The target was DNA polymerase III subunit epsilon: MKRIIFLDVETTGLFVEHGDRIIEIGCVEVINGHLTGRVFHSYFNPEVKITQGAFNVHGIKDDFLLLKPMFYEKINEFIGFINNSTIIAHNAKFDINFINKEIYLTNFKIKKIQNYANILDSLLLFRKLYPRKKNNLNDLCLKFNLIKNKKRIHGALNDAFLLAVLIIKTGFIEKDFCIEI

The starting nanobody, numbered sequentially along its chain, was: QVQLVESGGGLVQPGGSLRLSCAASGFTLSEAIMGWFRQDPGKEREFVAALVGDDIVKAYADSVKGRFTISRDNAKNTLYLQMNNPKPEDTAVYYCARWGHSSKNEPYASSAYWGQGTQVTVSS

Computed backbone of the complex, before any changes:
Amino acid sequence: MKRIIFLDVETTGLFVEHGDRIIEIGCVEVINGHLTGRVFHSYFNPEVKITQGAFNVHGIKDDFLLLKPMFYEKINEFIGFINNSTIIAHNAKFDINFINKEIYLTNFKIKKIQNYANILDSLLLFRKLYPRKKNNLNDLCLKFNLIKNKKRIHGALNDAFLLAVLIIKTGFIEKDFCIEI
Amino acid sequence: QVQLVESGGGLVQPGGSLRLSCAASGFTLSEAIMGWFRQDPGKEREFVAALVGDDIVKAYADSVKGRFTISRDNAKNTLYLQMNNPKPEDTAVYYCARWGHSSKNEPYASSAYWGQGTQVTVSS
């Protein structure tokens, strides 16, 4: 039995070392190639301003986040959700660096996320399969007919779900999946 | 306020067909991940089908694949489940759900936008 968690985050900006923070986490569970319907999804108040570049990607406004929980309020639930799984994320170093920074800022007893789950990076996989091609999630989803339009607003849960379907459709865990396109 | 209202349940004979509807209000259905779940009394809710993105990607539980079809009508903000060739084991209360919202962290229940359910009974 293989428990896979497809994960994506949205952030205030691109650079964790410059104080950017997570504003949304989305996780979609797949067991033995089947969507279970279980998810983890939360927005977070980052306590810093969202950069224009990040806003152009995800469309989330600062004032929407003012009443959302802080990361420390959700960390136990999040770790419990991803524990004993394999996490797949697209450009996973980005997501993992942000998550580990949030764990560090919490001063929580939980060690780095890699102590609780195996991490796989789907961007590295697709770069190996399609060298010299655009391998960002939007372009891959267009290539495999999972979306019709590049001009969609990104959301962490939507992107995690699209990534799950993409990995299923490309056959990397195909034996146990039932995906209709 | 977000609301999901299921309808179209009832008694159906094996081999027949039935279409469930889920009218959504308070949000644009096409901007969410929508799903159908079902539940027998005393058991956990079971995933049936989900629809993602621009209606291109549809996912189904193995038990209903090839028989049920999820779809939506964006003009009516309504989600559908077409149930063809139902079997007695498909008897359940069917729930429409919106996945993923700012919620209290419960994966299914705290997506927080479940309908009240509609009963489907498949006669023997």

All structures and binding effects here are computed estimates that only experiments could confirm.

The first candidate, I33V in the binder's CDR1, left predicted binding about unchanged. I33 had rested against helix residues L157, N158 and F161 of the target. In a shifted pose, the shorter valine lost L157, while binder K104 gained a salt bridge to target E73, possibly compensating. The starting sequence remained the working design.

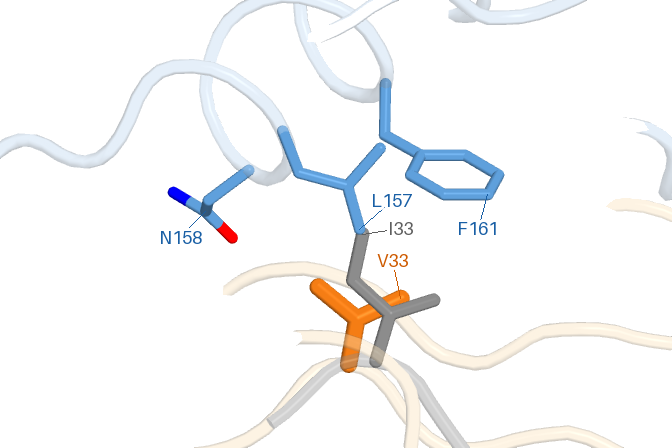
I33V beside target L157, N158 and F161, with the old side chain gray, the new one orange and target residues blue. Here and below, any dashes link polar atoms that lie close in one sampled model; some don't hold up in repeat predictions, and the text doesn't count them.

With G100D, S102T and Y108M in CDR3, computed binding went down. G100 had grazed target H41 and L157, S102 had grazed Y43, and Y108 had no stable contact. The candidate could not be placed reliably, so the cause was unclear. It was dropped.

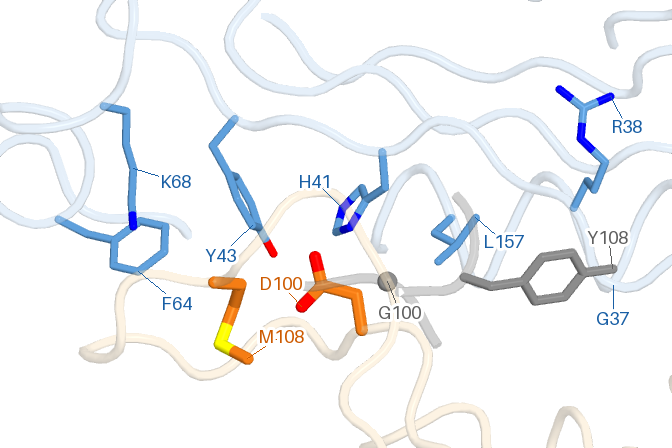
Y108M and G100D overlaid on the earlier pose, near target G37, R38, H41 and L157.

V57A in CDR2 made a better predicted binder. Valine had packed against target L146 and V165. Alanine kept the L146 contact and, as the pose shifted, added a backbone-to-backbone hydrogen bond with it. The smaller side chain probably let the two main chains approach. This became the working design.

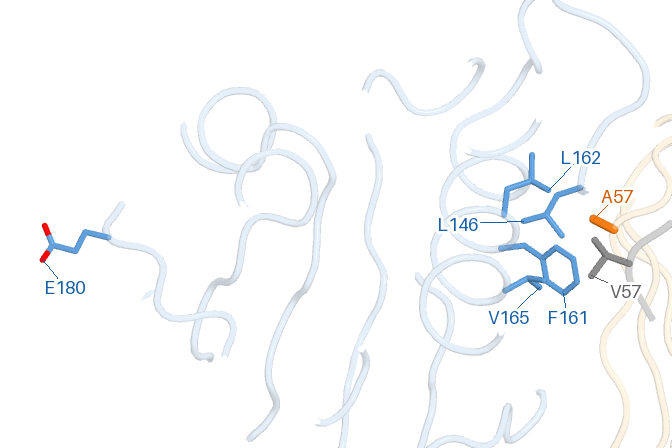
V57A near target L146, F161, L162 and V165.

Combining D55F and I56F in CDR2 with S103G in CDR3 was predicted to diminish binding sharply. D55 and I56 had lain along the target's N145–K148 loop, while S103 had no lasting contact. No dependable pose emerged. The aromatic rings may have crowded that loop, though the glycine could also have contributed. None was kept.

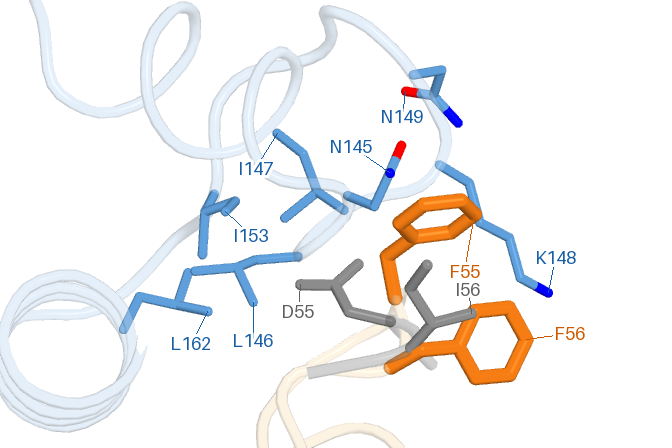
D55F and I56F overlaid on the earlier pose, beside target N145 through K148.

Predicted affinity held about level with E31L, K58P and S103D. Binder positions 31 and 103 had no stable contact before or after, and proline lost K58's faint touch on target V165. The pose moved, giving D55 a backbone hydrogen bond with target K148 but costing V52 and I56 some packing. The working design stayed as it was.

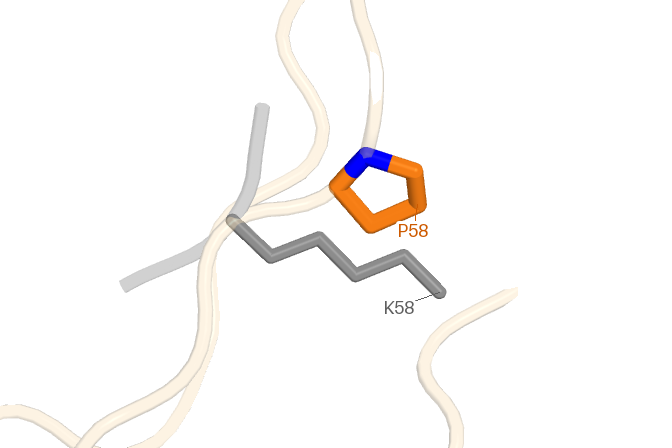
K58P, with no target residue close enough to be drawn.

The CDR3 replacements H101E, K104Y and S111N greatly improved predicted binding. H101 had only brushed target H41 and Y43, whereas glutamate packed against Y43 and formed a salt bridge with K68. Y104 traded lysine's packing on target F64 for light contact with K74 and E77, and N111 newly skimmed V39 and H41.

In the shifted pose, binder S102 hydrogen-bonded to the backbone of target strand residue H41, and Y108 reached target F81. Better seating of CDR3 along the strand may explain the gain, but no single replacement could be credited. All three entered the working design.

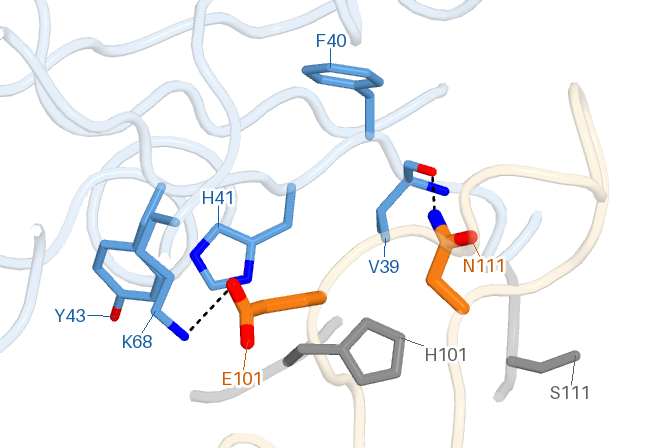
H101E and S111N near target V39, H41, Y43 and K68.

D54E, I56V and E101V together made little difference to computed binding. Position 54 lost its packing on target I147 and K148 and its hydrogen bond to the K148 backbone. V56 retained only L146 and K148, and V101 lost Y43 and the K68 salt bridge. Binder A57 regained its backbone bond to L146, perhaps offsetting this. The salt bridge therefore seemed dispensable, but the candidate was not adopted.

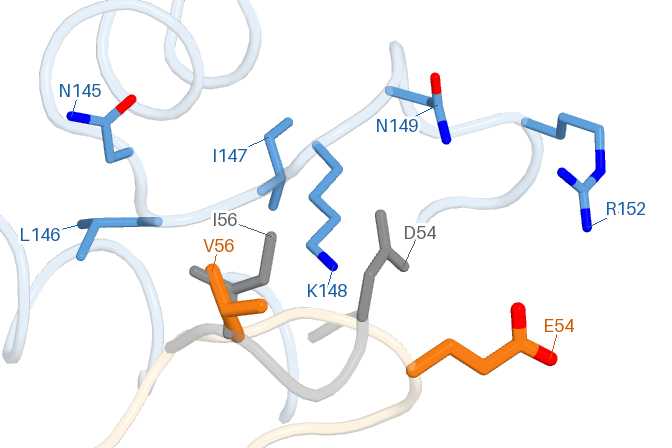
I56V and D54E near target N145 through K148 and R152.

S102I alone gave a poorer predicted binder. Serine had hydrogen-bonded to the target's H41 backbone and, through its own backbone, to K74. Isoleucine made no stable contact, and binder Y108 lost target F81. A bulky side chain without a hydroxyl probably could not nestle against the strand, and serine was retained.

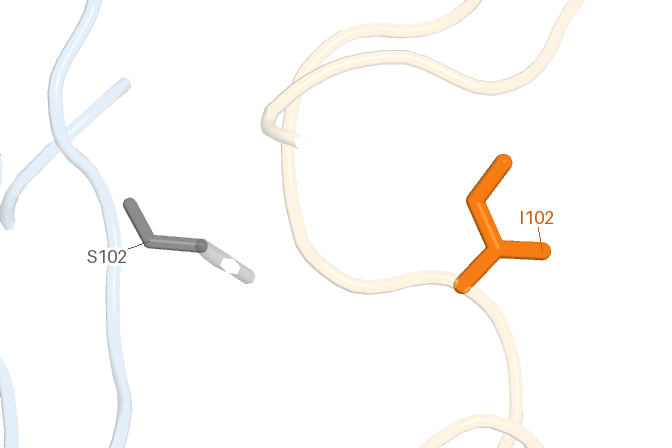
S102I with the old binder overlaid on the new pose and no target residue near enough to draw.

For V52D, D54G and W99F, predicted affinity decreased steeply. V52 had packed against target F161 and L162, but aspartate kept only F161, putting a charge beside a hydrophobic surface. G54 lost the I147 and K148 contacts. In CDR3, F99 still touched target G37 and V39 but lost F161 and, lacking tryptophan's NH, the hydrogen bond to the G37 backbone. The pose also shifted. Any of these changes could have mattered, and the set was discarded.

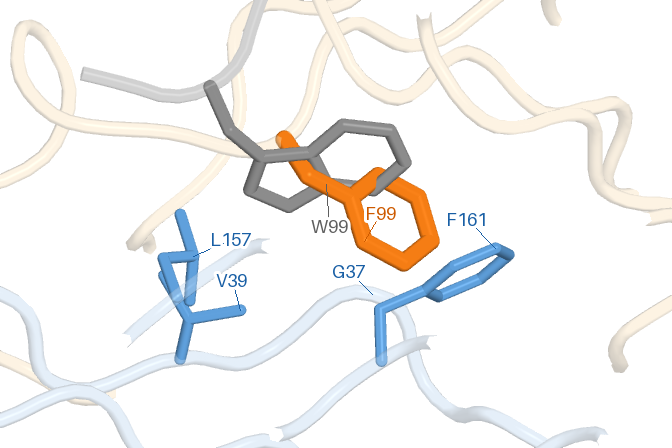
W99F among target G37, V39, L157 and F161.

A109Y in CDR3 left predicted binding essentially unchanged. Alanine had just reached target V39, while tyrosine lay against G37 and R38. There was apparently room for a ring but little reward for it, so it was not carried forward.

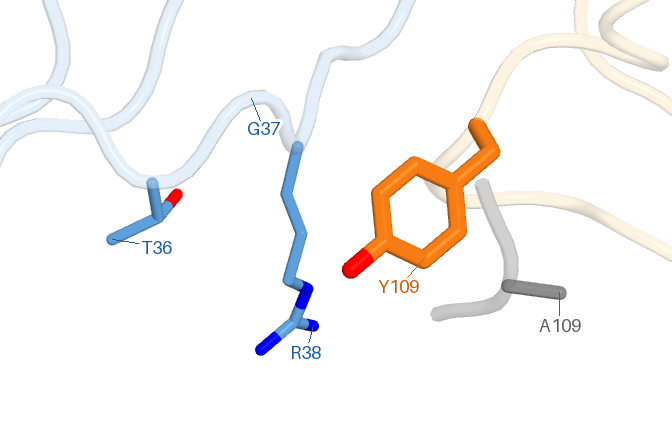
A109Y near target T36, G37 and R38, with the old binder overlaid on the new pose.

Computed binding went far down with A57V, S103G and N111E. The restored valine packed against target L146 and L162. G103 kept a faint contact with target E77 but lost K74, and E111 lost asparagine's touch on V39 and H41. Binder Y108 also left F81. The result fit the earlier preference for alanine at 57 without isolating it, and all three were dropped.

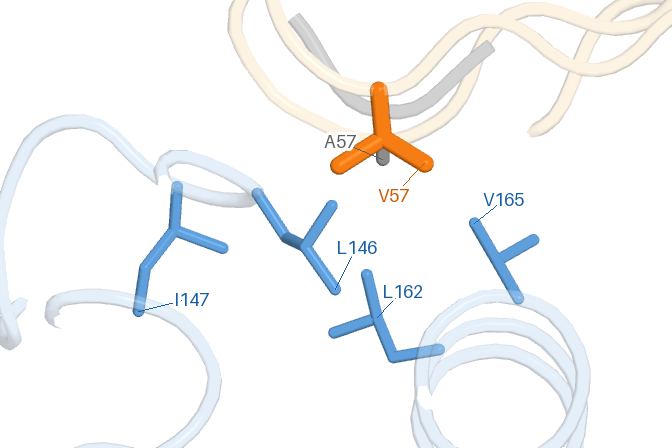
A57V near target L146, I147, L162 and V165.

N111Y by itself was a much poorer predicted binder. Tyrosine lost the light contact with target V39 and H41, and binder D54 slipped off I147. Such small changes did not explain so large a drop, although asparagine may have helped shape CDR3. It stayed in the working design.

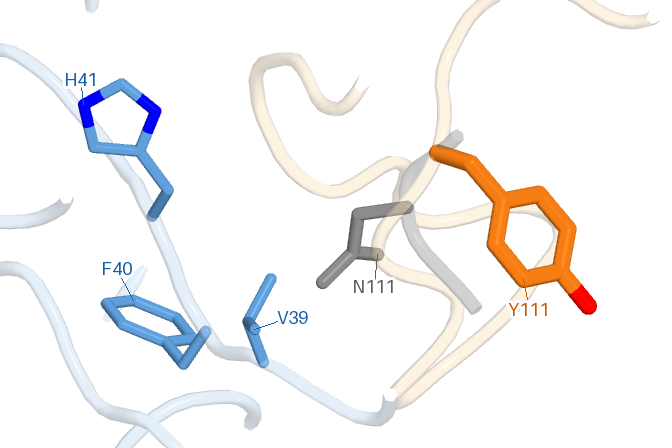
N111Y near target V39, F40 and H41.

E31R and I33L in CDR1, with A109G in CDR3, were predicted to boost binding. E31 had made no stable contact, but R31 hydrogen-bonded to target N158 through its backbone, so the new charge had no evident partner. L33 kept L157 and F161 while releasing N158, and G109 skimmed V39 as alanine had. Binder A50 gained packing on F161 and D55 on I147 and L162, while W99 lost F161 and D62 its hydrogen bond to H34. A better fit along the helix was plausible, and the three jointly joined the working design.

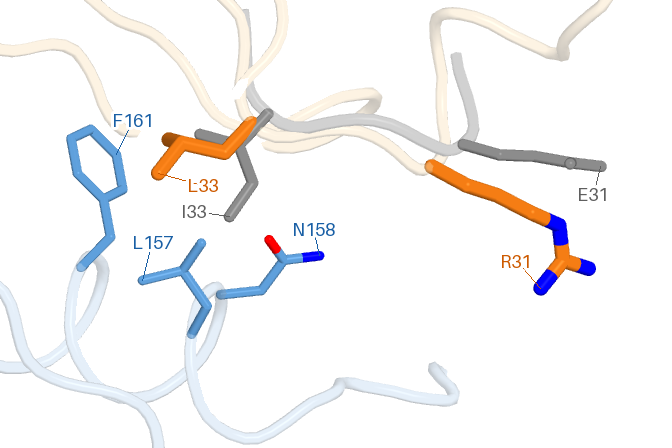
I33L and E31R beside target L157, N158 and F161.

Predicted binding was reduced by A50V, D55L and I56R in CDR2. V50 still met target F161, but L55 lost I147 and L162. R56 kept isoleucine's packing, yet exchanged its backbone bond with L146 for a hydrogen bond to N145. Binder D54 gained contacts with I147 and K148, while A57 lost V165 and A59 lost L35 and F161. CDR2 may have sat less snugly, and the candidate was set aside.

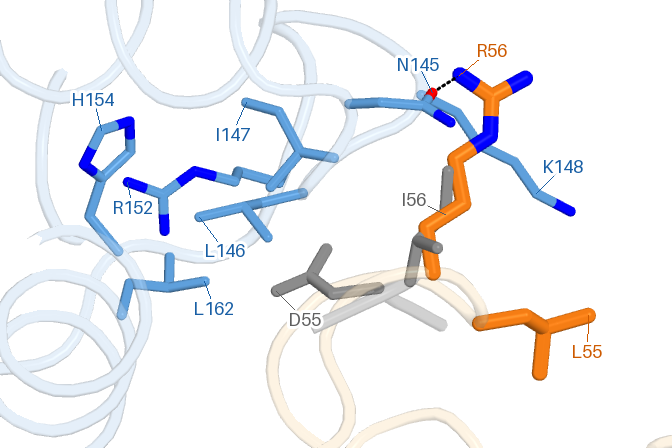
I56R and D55L near target N145 through K148 and L162.

With V52A, W99Y and S110I, predicted affinity barely moved. A52 kept target F161 but lost N158, which the backbone of binder G53 picked up. Y99 preserved tryptophan's packing on G37 and V39 and its hydrogen bond to the G37 backbone, suggesting that either hydrogen-bonding aromatic could serve. I110 brushed G37 and R38, where serine had no stable contact. The working design was kept.

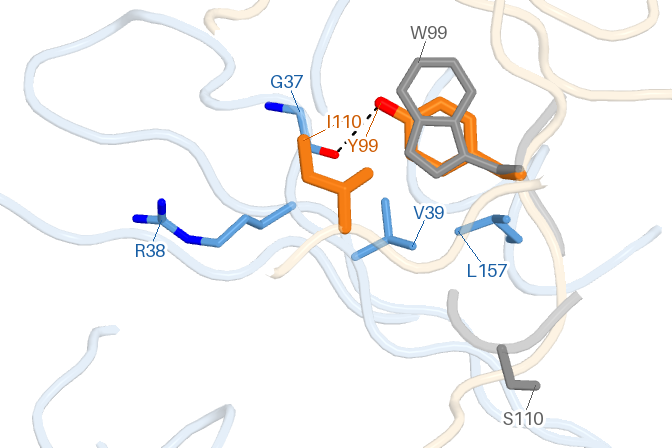
W99Y and S110I near target G37, R38, V39 and L157.

S30Q, L33W and D54Y sent computed binding sharply down. S30 had no lasting contact, L33 had packed against target L157 and F161, and D54 had formed a salt bridge with R152. Tryptophan may have been too large for the helix face, and tyrosine could not supply the charge, but without a reliable pose these remained guesses. None was adopted.

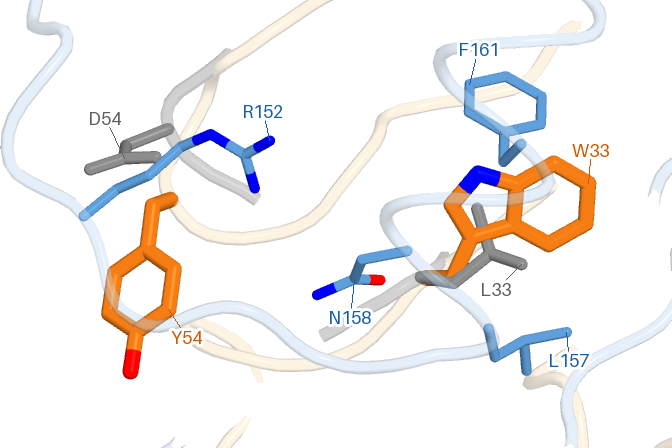
L33W and D54Y overlaid on the earlier pose, near target R152, L157, N158 and F161.

The best design overall, a far better predicted binder than the start, carried E31R, I33L, V57A, H101E, K104Y, A109G and S111N: QVQLVESGGGLVQPGGSLRLSCAASGFTLSRALMGWFRQDPGKEREFVAALVGDDIAKAYADSVKGRFTISRDNAKNTLYLQMNNPKPEDTAVYYCARWGESSYNEPYGSNAYWGQGTQVTVSS

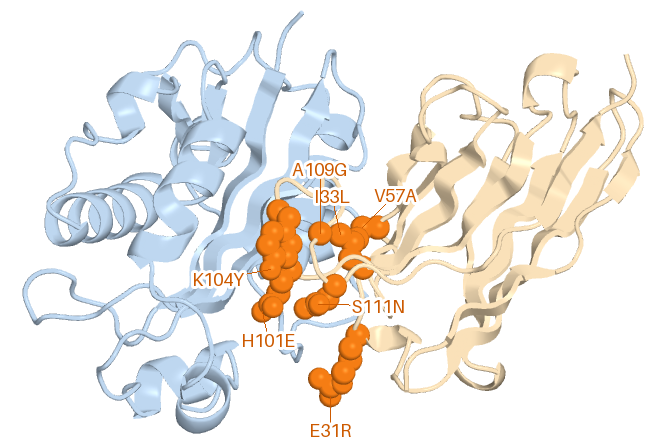
The final complex, with the target pale blue, the binder pale orange and side chains that differ from the start as orange spheres.

For this target, the predictions favored small to medium aliphatic side chains at binder positions 33, 50 and 52, around the helix bearing F161. Along the target's N145–K148 loop they favored isoleucine or valine at 56 and alanine at 57, with main-chain hydrogen bonds to L146. Against target G37 and the V39–H41 strand, they favored tryptophan or tyrosine at 99, serine at 102 and asparagine at 111. Binder D54 and E101 paired with target R152 and K68, though neither pairing was shown to be essential.

The clearest things to avoid, each tested alone, were isoleucine at 102, tyrosine at 111 and valine at 57. Aromatics at 33 and 54–56, aspartate at 52 and glycine at 103 were also suspect, but they appeared only alongside other replacements in poorer predicted binders.